A phenylalanine set directly after a proline marks the middle of the binding site, a run of loops on a pentapeptide repeat-containing protein from Corynebacterium. Facing it is a 71-residue minibinder whose interface is formed by two helices and the loop between them. All structures and binding outcomes here are computed predictions, not assay measurements.

Target sequence: MFTPDTPTTNSSTDKPDPSIPELPFKDFDLKEQNLSGLWLNCANFSGANLEGADLSNAVLIKAKFNGANLKNADLRYANLELAQLGGADLRNADLREANLLGTPTDLSTFENANLQGTILPEDNLALTQQQKQHLQDLGAIFAKKEDTEP

Starting binder: NKEKRRLKKEYLRWLLSVLRELKKKLSKDVYEKQKDRFVRSFKEFEEELPDPDDAEEDKEMLAQFDEVDNE

Predicted complex (target, then binder):
């Protein structure tokens, strides 16, 4: 069933060493800019203005969005695994099919966001069961990152 | 030493590869401002890993940011 293809990772676009700094987008104004499909793992968008930005299909593993403005952003199919979203504003963002495993979230983050098919961490301590049910009613899927299956 | 030189080269390569993609996608003035921030981040990293014997090579590495605009 699984036939490995040639690795698709472009080493020139991956963070090459843990001791090297993050990609520096802190506090930057990227309103309505196109970042779609970019490989931006470990990028620091803390405090950035990403209102209305296109981040669809972006690879944003371990990226920091603390305090970032993501209102109306397009995050469809984005990989936000292990990202930091504390204080981020995701109102009216499109998160359809985005992967947020390992990313702590709270309910106020997602007001009017489109969560259809969004993958959220099941063991998020910031959400009550009632809050989890509310997000499920909006189409979110809660999953465990560390199940025994890959 | 060789390890400091390796880390500077790896960071430069990574920043340049991302910058080339940003040039294709960002509006021109946003790209230029982000390029300046990439240059600043690289300079700050160089200052944390000083090696006076590398000063001329450090200048050559910084010049590569301008070469992205000529591609």
């Amino acid at each position: 069933m699984f036939t490995p293809d040639t690795p698709t990772t472009n080493s020139s676009t991956d963070k090459p060493d843990p001791s090297i700094p993050e990609l520096p987008f802190k506090d930057f104004d990227l309103k309505e800019q196109n970042l779609s499909g970019l490989w931006l793992n470990c990028a620091n968008f803390s405090g950035a203005n990403l209102e209305g930005a296109d981040l669809s299909n972006a690879v944003l593993i371990k990226a920091k969005f603390n305090g970032a403005n993501l209102k109306n952003a397009d995050l469809r199919y984005a990989n936000l695994e292990l990202a930091q979203l504390g204080g981020a504003d995701l109102r009216n963002a499109d998160l359809r099919e985005a992967n947020l495993l390992g990313t702590p979230t709270d309910l106020s983050t997602f007001e009017n966001a489109n969560l259809q098919g969004t993958i959220l961490p099941e063991d998020n301590l910031a959400l009550t069961q009632q809050q989890k049910q509310h997000l499920q009613d909006l189409g979110a899927i809660f999953a465990k990152k560390e199940d025994t299956e890959p | 030493n060789k390890e400091k030189r390796r880390l500077k080269k790896e960071y430069l390569r990574w920043l340049l590869s991302v910058l080339r993609e940003l040039k294709k996608k960002l509006s021109k003035d946003v790209y230029e401002k982000q390029k300046d921030r990439f240059v600043r981040s690289f300079k700050e990293f160089e200052e944390e890993l000083p090696d006076p014997d590398d000063a001329e090579e450090d200048k050559e590495m910084l010049a590569q940011f301008d070469e992205v605009d000529n591609e």

Every mutation is in the binder, and each mutant is compared with the working design, the best so far.

## Mutant 1

Introduced into the starting binder, Y11W, F38G and F45I produce a large predicted loss in binding. On helix 1, tryptophan keeps the tyrosine's contacts with target I20 and P21 and adds a hydrogen bond to the P21 backbone. On helix 2, glycine leaves target P24 and F25 uncovered, while isoleucine trades target I20 and P21 for F28 as the binder shifts. Removing both phenylalanines plausibly costs too much nonpolar surface.

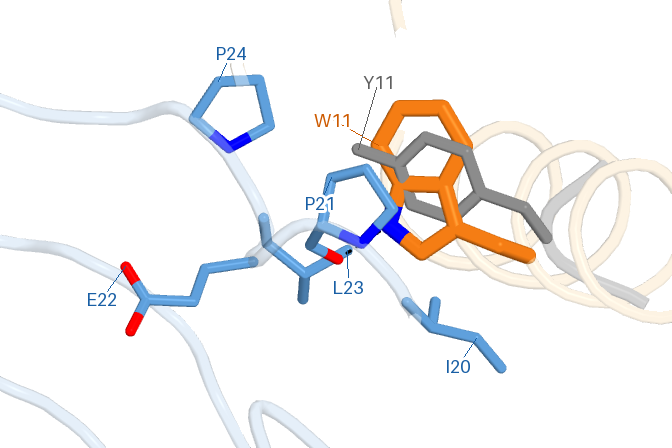
Y11W beside target I20 and P21, with the old side chain gray, the new one orange and target residues blue. In every panel, a dashed line is a polar contact in that particular model; the text counts only contacts that most of the models share.

## Mutant 2

Of the working design and the Y11R, V30I mutant, the better predicted binder is the working design, by far. Arginine retains target P21 but loses I20, and binder L7 and E10 also lose contacts. Isoleucine, on helix 2, meets target F28 and Q33 as valine did. Suspicion therefore falls on replacing a ring with a charge beside nonpolar residues.

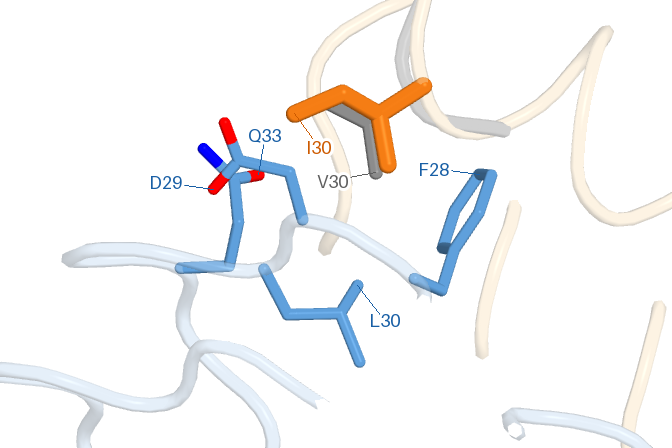
V30I with target F28 and Q33.

## Mutant 3

Per the model, L22P with K33F probably impairs recognition of the target severely. Binder L22 lay against target F25, and binder K33 against target F28, but the mutant cannot be placed reliably. Proline lacks the amide hydrogen that a helix needs, so disruption of helix 1 is a reasonable guess.

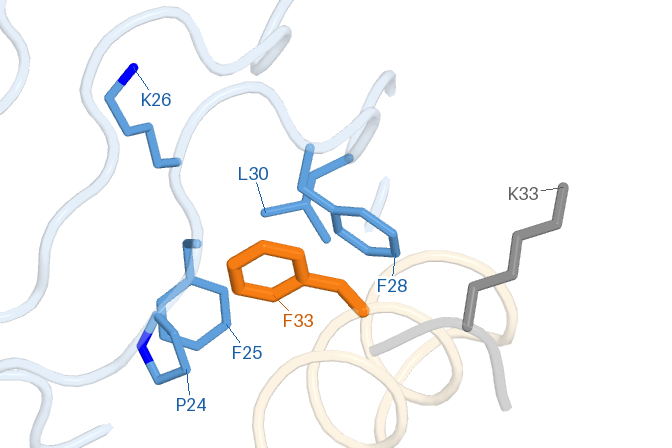
K33F near target F28, with the mutant laid onto the earlier design's pose.

## Mutant 4

With L26H and V30L, the predicted grip on the target is much looser than before. Histidine, in the connecting loop, keeps target Q33 and adds a hydrogen bond to the N34 backbone, while leucine keeps target F28 and Q33. Farther away, binder W14 loses target T13. The local contacts do not explain the decline.

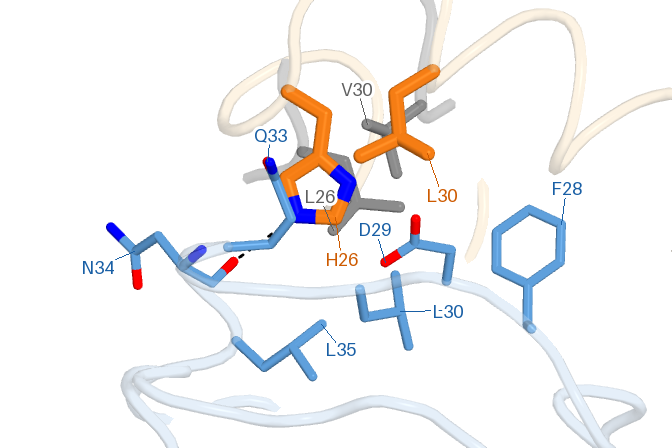
V30L and L26H with target F28, Q33 and N34.

## Mutant 5

Introduced together, L22A, Q34L and F38L produce a predicted gain in binding. Alanine gives up target F25, and L38 of the binder keeps target P24 alone. Binder L34 presents a wholly nonpolar side chain to target F25 and F28, and the glutamine's hydrogen bond to the target P24 backbone passes to binder R37. A better match to these rings may explain the gain, though no mutation is tested alone. All three enter the working design.

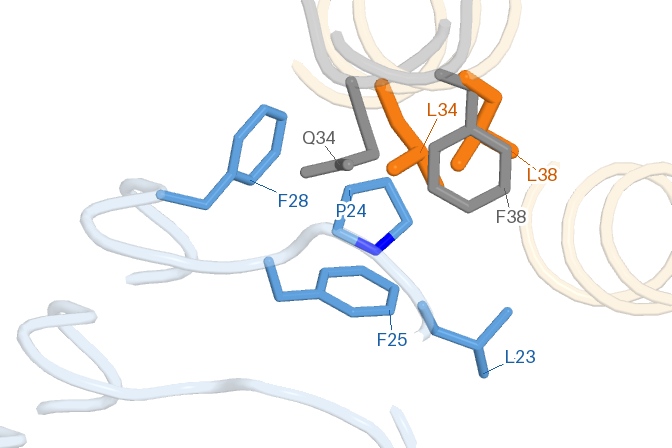
Q34L and F38L with target P24, F25 and F28.

## Mutant 6

Between the working design and the E10D, L15Y, K25M mutant, the prediction favors the working design by a wide margin. All three lie on helix 1. Aspartate loses a marginal contact with target I20. Tyrosine, replacing a leucine that only grazed the target, reaches P21, L23 and the E22 backbone. Methionine lies along target N34, L35 and L38 but forfeits the lysine's hydrogen bonds to S36. The binder shifts, perhaps to accommodate the tyrosine.

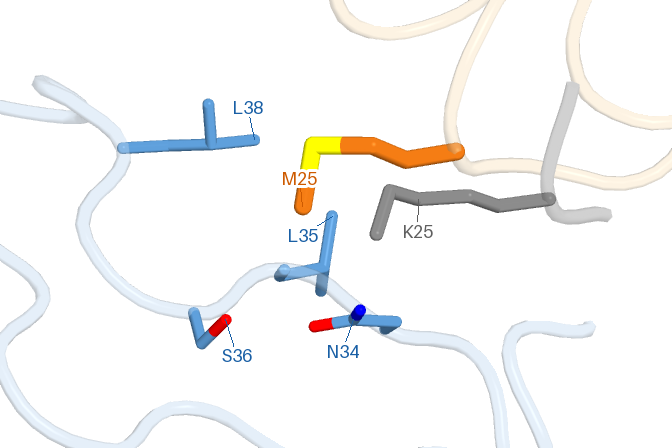
K25M with target N34, L35, S36 and L38.

## Mutant 7

According to the model, W14R with S17N probably enhances recognition. The tryptophan on helix 1 covered target P16, I20, E22, L23 and C42. Arginine keeps only L23 but donates a hydrogen bond to the target N41 backbone, as its long, polar-tipped side chain is suited to do. Position 17 stays clear of the target, making arginine the likelier contributor. Both mutations are carried forward.

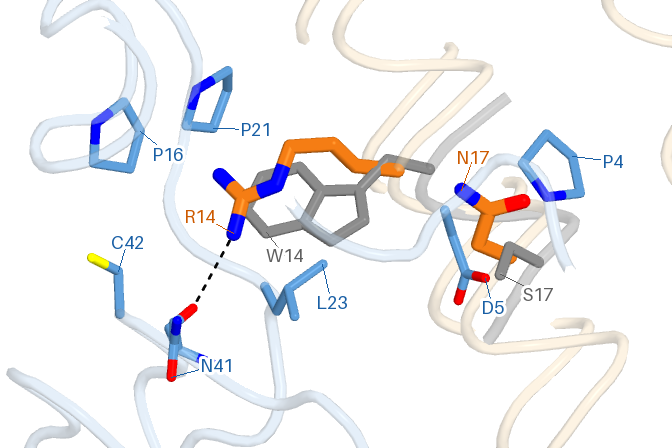
W14R and S17N with target P16, L23, N41 and C42.

## Mutant 8

The K25I, L34F, L38S mutant's computed grip is far looser than before. Isoleucine loses the hydrogen bonds to target S36, and binder S27 loses those to target Q33. Phenylalanine adds target L30 to F25 and F28, but serine only skims target P24. As with the earlier glycine, binder position 38 may be too small to cover the proline.

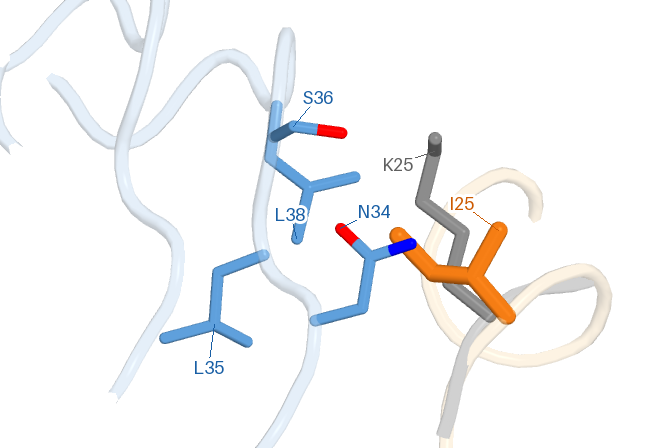
K25I with target N34, L35, S36 and L38.

## Mutant 9

In the working design, R13K and E46Q produce essentially no net change in predicted binding. Neither original residue, on helix 1 and helix 2 respectively, engages the target, and the new lysine merely brushes target N10. Conservative changes outside the interface appear tolerated, but these are not kept.

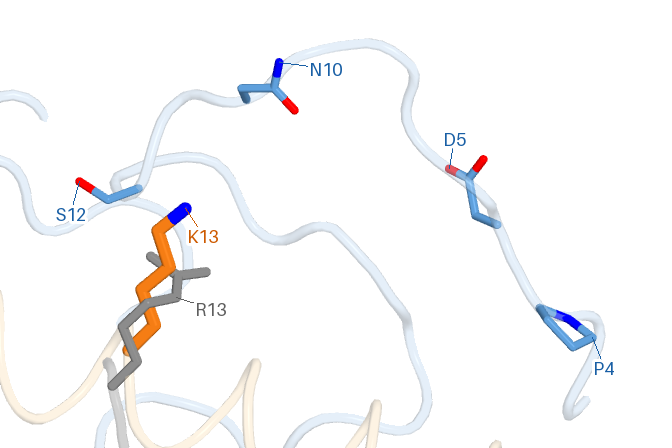
R13K near target N10 and S12.

## Mutant 10

Of the working design and the E21V, K25L mutant, the better modelled binder is the working design. Valine, on helix 1, preserves the glutamate's contact with target L38. Leucine retains target N34 but loses L38 and cannot hydrogen-bond through its side chain to S36. That loss may contribute, although valine is also a poorer helix former than glutamate.

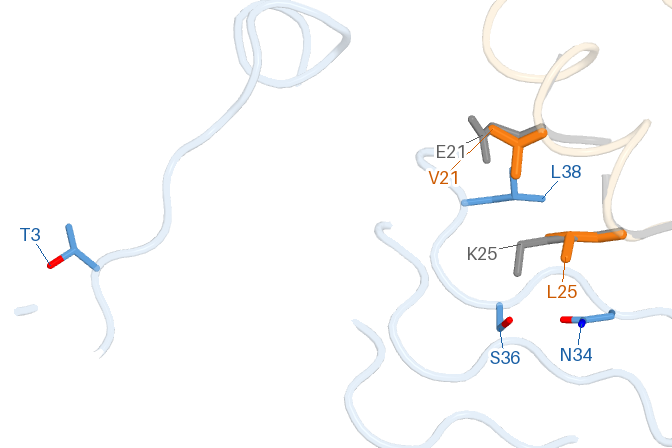
K25L and E21V with target N34, S36 and L38.

## Mutant 11

Per the model, Y11H, N17F and F45R probably impair recognition greatly. Histidine keeps target P21 but not I20, and arginine leaves P21 altogether. Phenylalanine finds target W39, but the binder moves and its R6 loses a salt bridge to target D17. Polar replacements seem poorly suited to this isoleucine and proline surface.

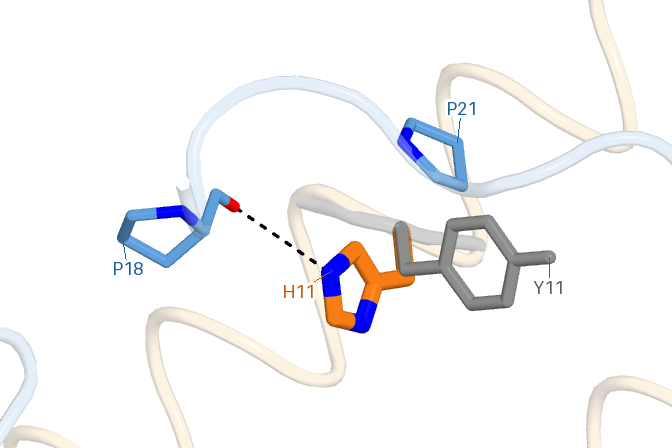
Y11H near target P18 and P21, with the old binder laid onto the new pose.

## Mutant 12

With R13Q, L15F and K25Y, the expected grip is much looser than before. Glutamine stays clear of the target, phenylalanine reaches target P21, and tyrosine abandons target S36 and L38, only grazing Q33 and N34. Again a ring at binder position 15 accompanies a displaced binder, suggesting crowding, though the lysine is replaced both times too.

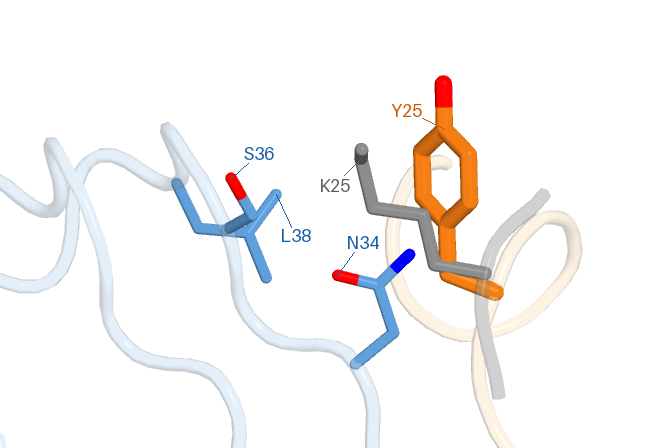
K25Y with target N34, S36 and L38.

## Mutant 13

Introduced together, V18M, K25N and S27H leave predicted binding about where it was, and are not kept. Methionine, on helix 1, extends the valine's contact with target L23 to F25. Histidine preserves the loop's backbone hydrogen bond to target Q33 but loses the side-chain one. Asparagine gives up target S36, so those hydrogen bonds appear dispensable here, perhaps offset by the methionine.

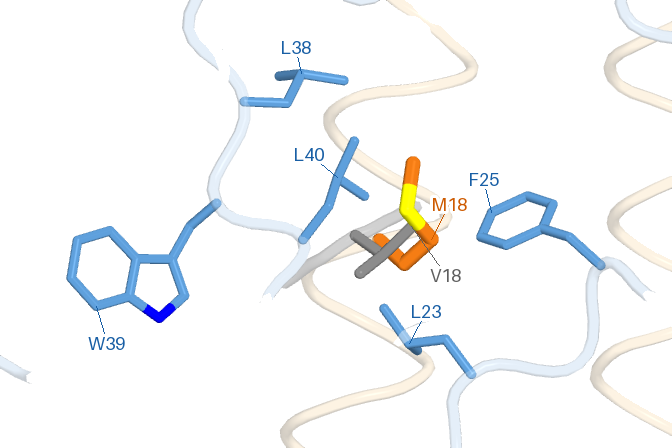
V18M with target L23 and F25.

## Mutant 14

Set against the L7G, R37M mutant, the working design is much the better predicted binder. Glycine loses target I20, scarcely reaches S19 and may loosen helix 1, where binder R6 and Y11 also lose contacts. Methionine still lies against target P24 and F28 but cannot replace the arginine's hydrogen bonds to the P24 and K26 backbone. Either mutation could be responsible.

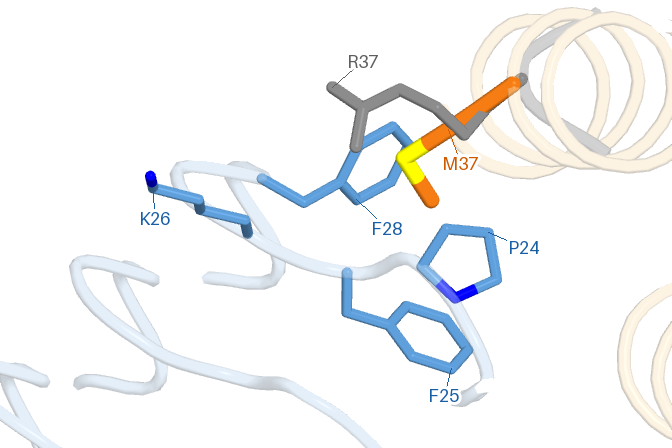
R37M with target P24, K26 and F28.

## Mutant 15

The model indicates that R6K, N17S and L38F probably leave recognition intact. Lysine drops the salt bridge to target D17, serine stays out of contact, and the restored phenylalanine covers target P24 and F25. Either large nonpolar residue seems to serve at binder position 38, and the salt bridge looks nonessential. The working design is unchanged.

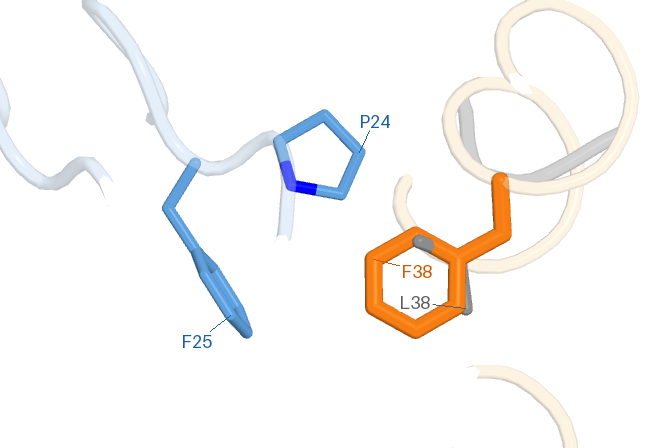
L38F with target P24 and F25.

## Mutant 16

The L15P, K25H mutant's predicted grip is far looser than before. Proline touches target P21 but probably distorts helix 1, whose R6 and L7 lose target D17 and S19. Histidine loses target S36 and L38 and makes only slight contact with N34.

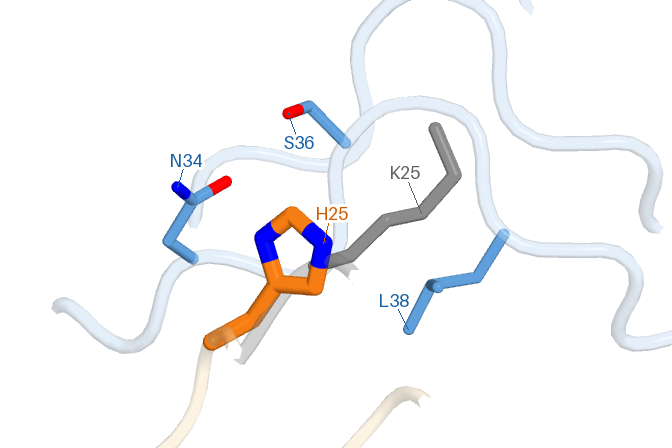
K25H with target N34, S36 and L38.

## What the target favors

The best design overall is mutant 7, which carries W14R, S17N, L22A, Q34L and F38L and is predicted to bind better than the start, with a confidently modelled interface.

Final binder: NKEKRRLKKEYLRRLLNVLREAKKKLSKDVYEKLKDRLVRSFKEFEEELPDPDDAEEDKEMLAQFDEVDNE

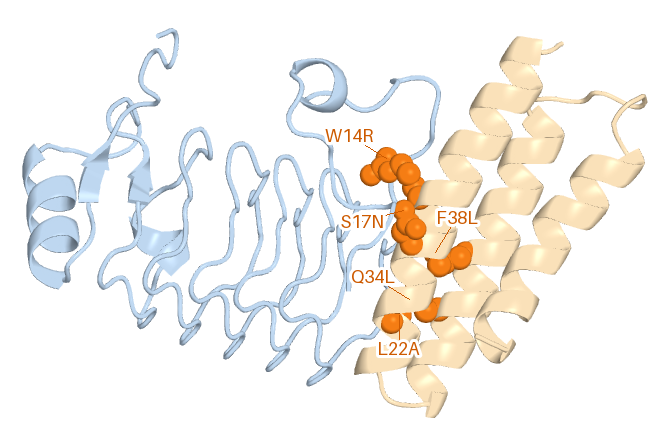
The final complex, with the target pale blue, the binder pale orange and side chains that differ from the start as orange spheres.

Because mutations come in groups, preferences at single positions are inferences. The predictions favor nonpolar cover for target P24, F25 and F28, from leucine at binder position 34 and leucine or phenylalanine at 38. For target I20 and P21, they favor keeping binder L7, Y11 and F45.

Around these patches, they favor long side chains that donate hydrogen bonds to the target backbone: binder R14 to N41, R37 to P24 and K26, and K25 to S36. Only asparagine replaces that lysine without a predicted loss, and then alongside V18M and S27H. The binder's loop meets target Q33 through L26 and S27.

The predictions argue against proline or glycine in the binder's helices, rings at position 15, very small residues at 38, and polar substitutes at 11 and 45. An added contact or hydrogen bond is not by itself a sign of better predicted binding.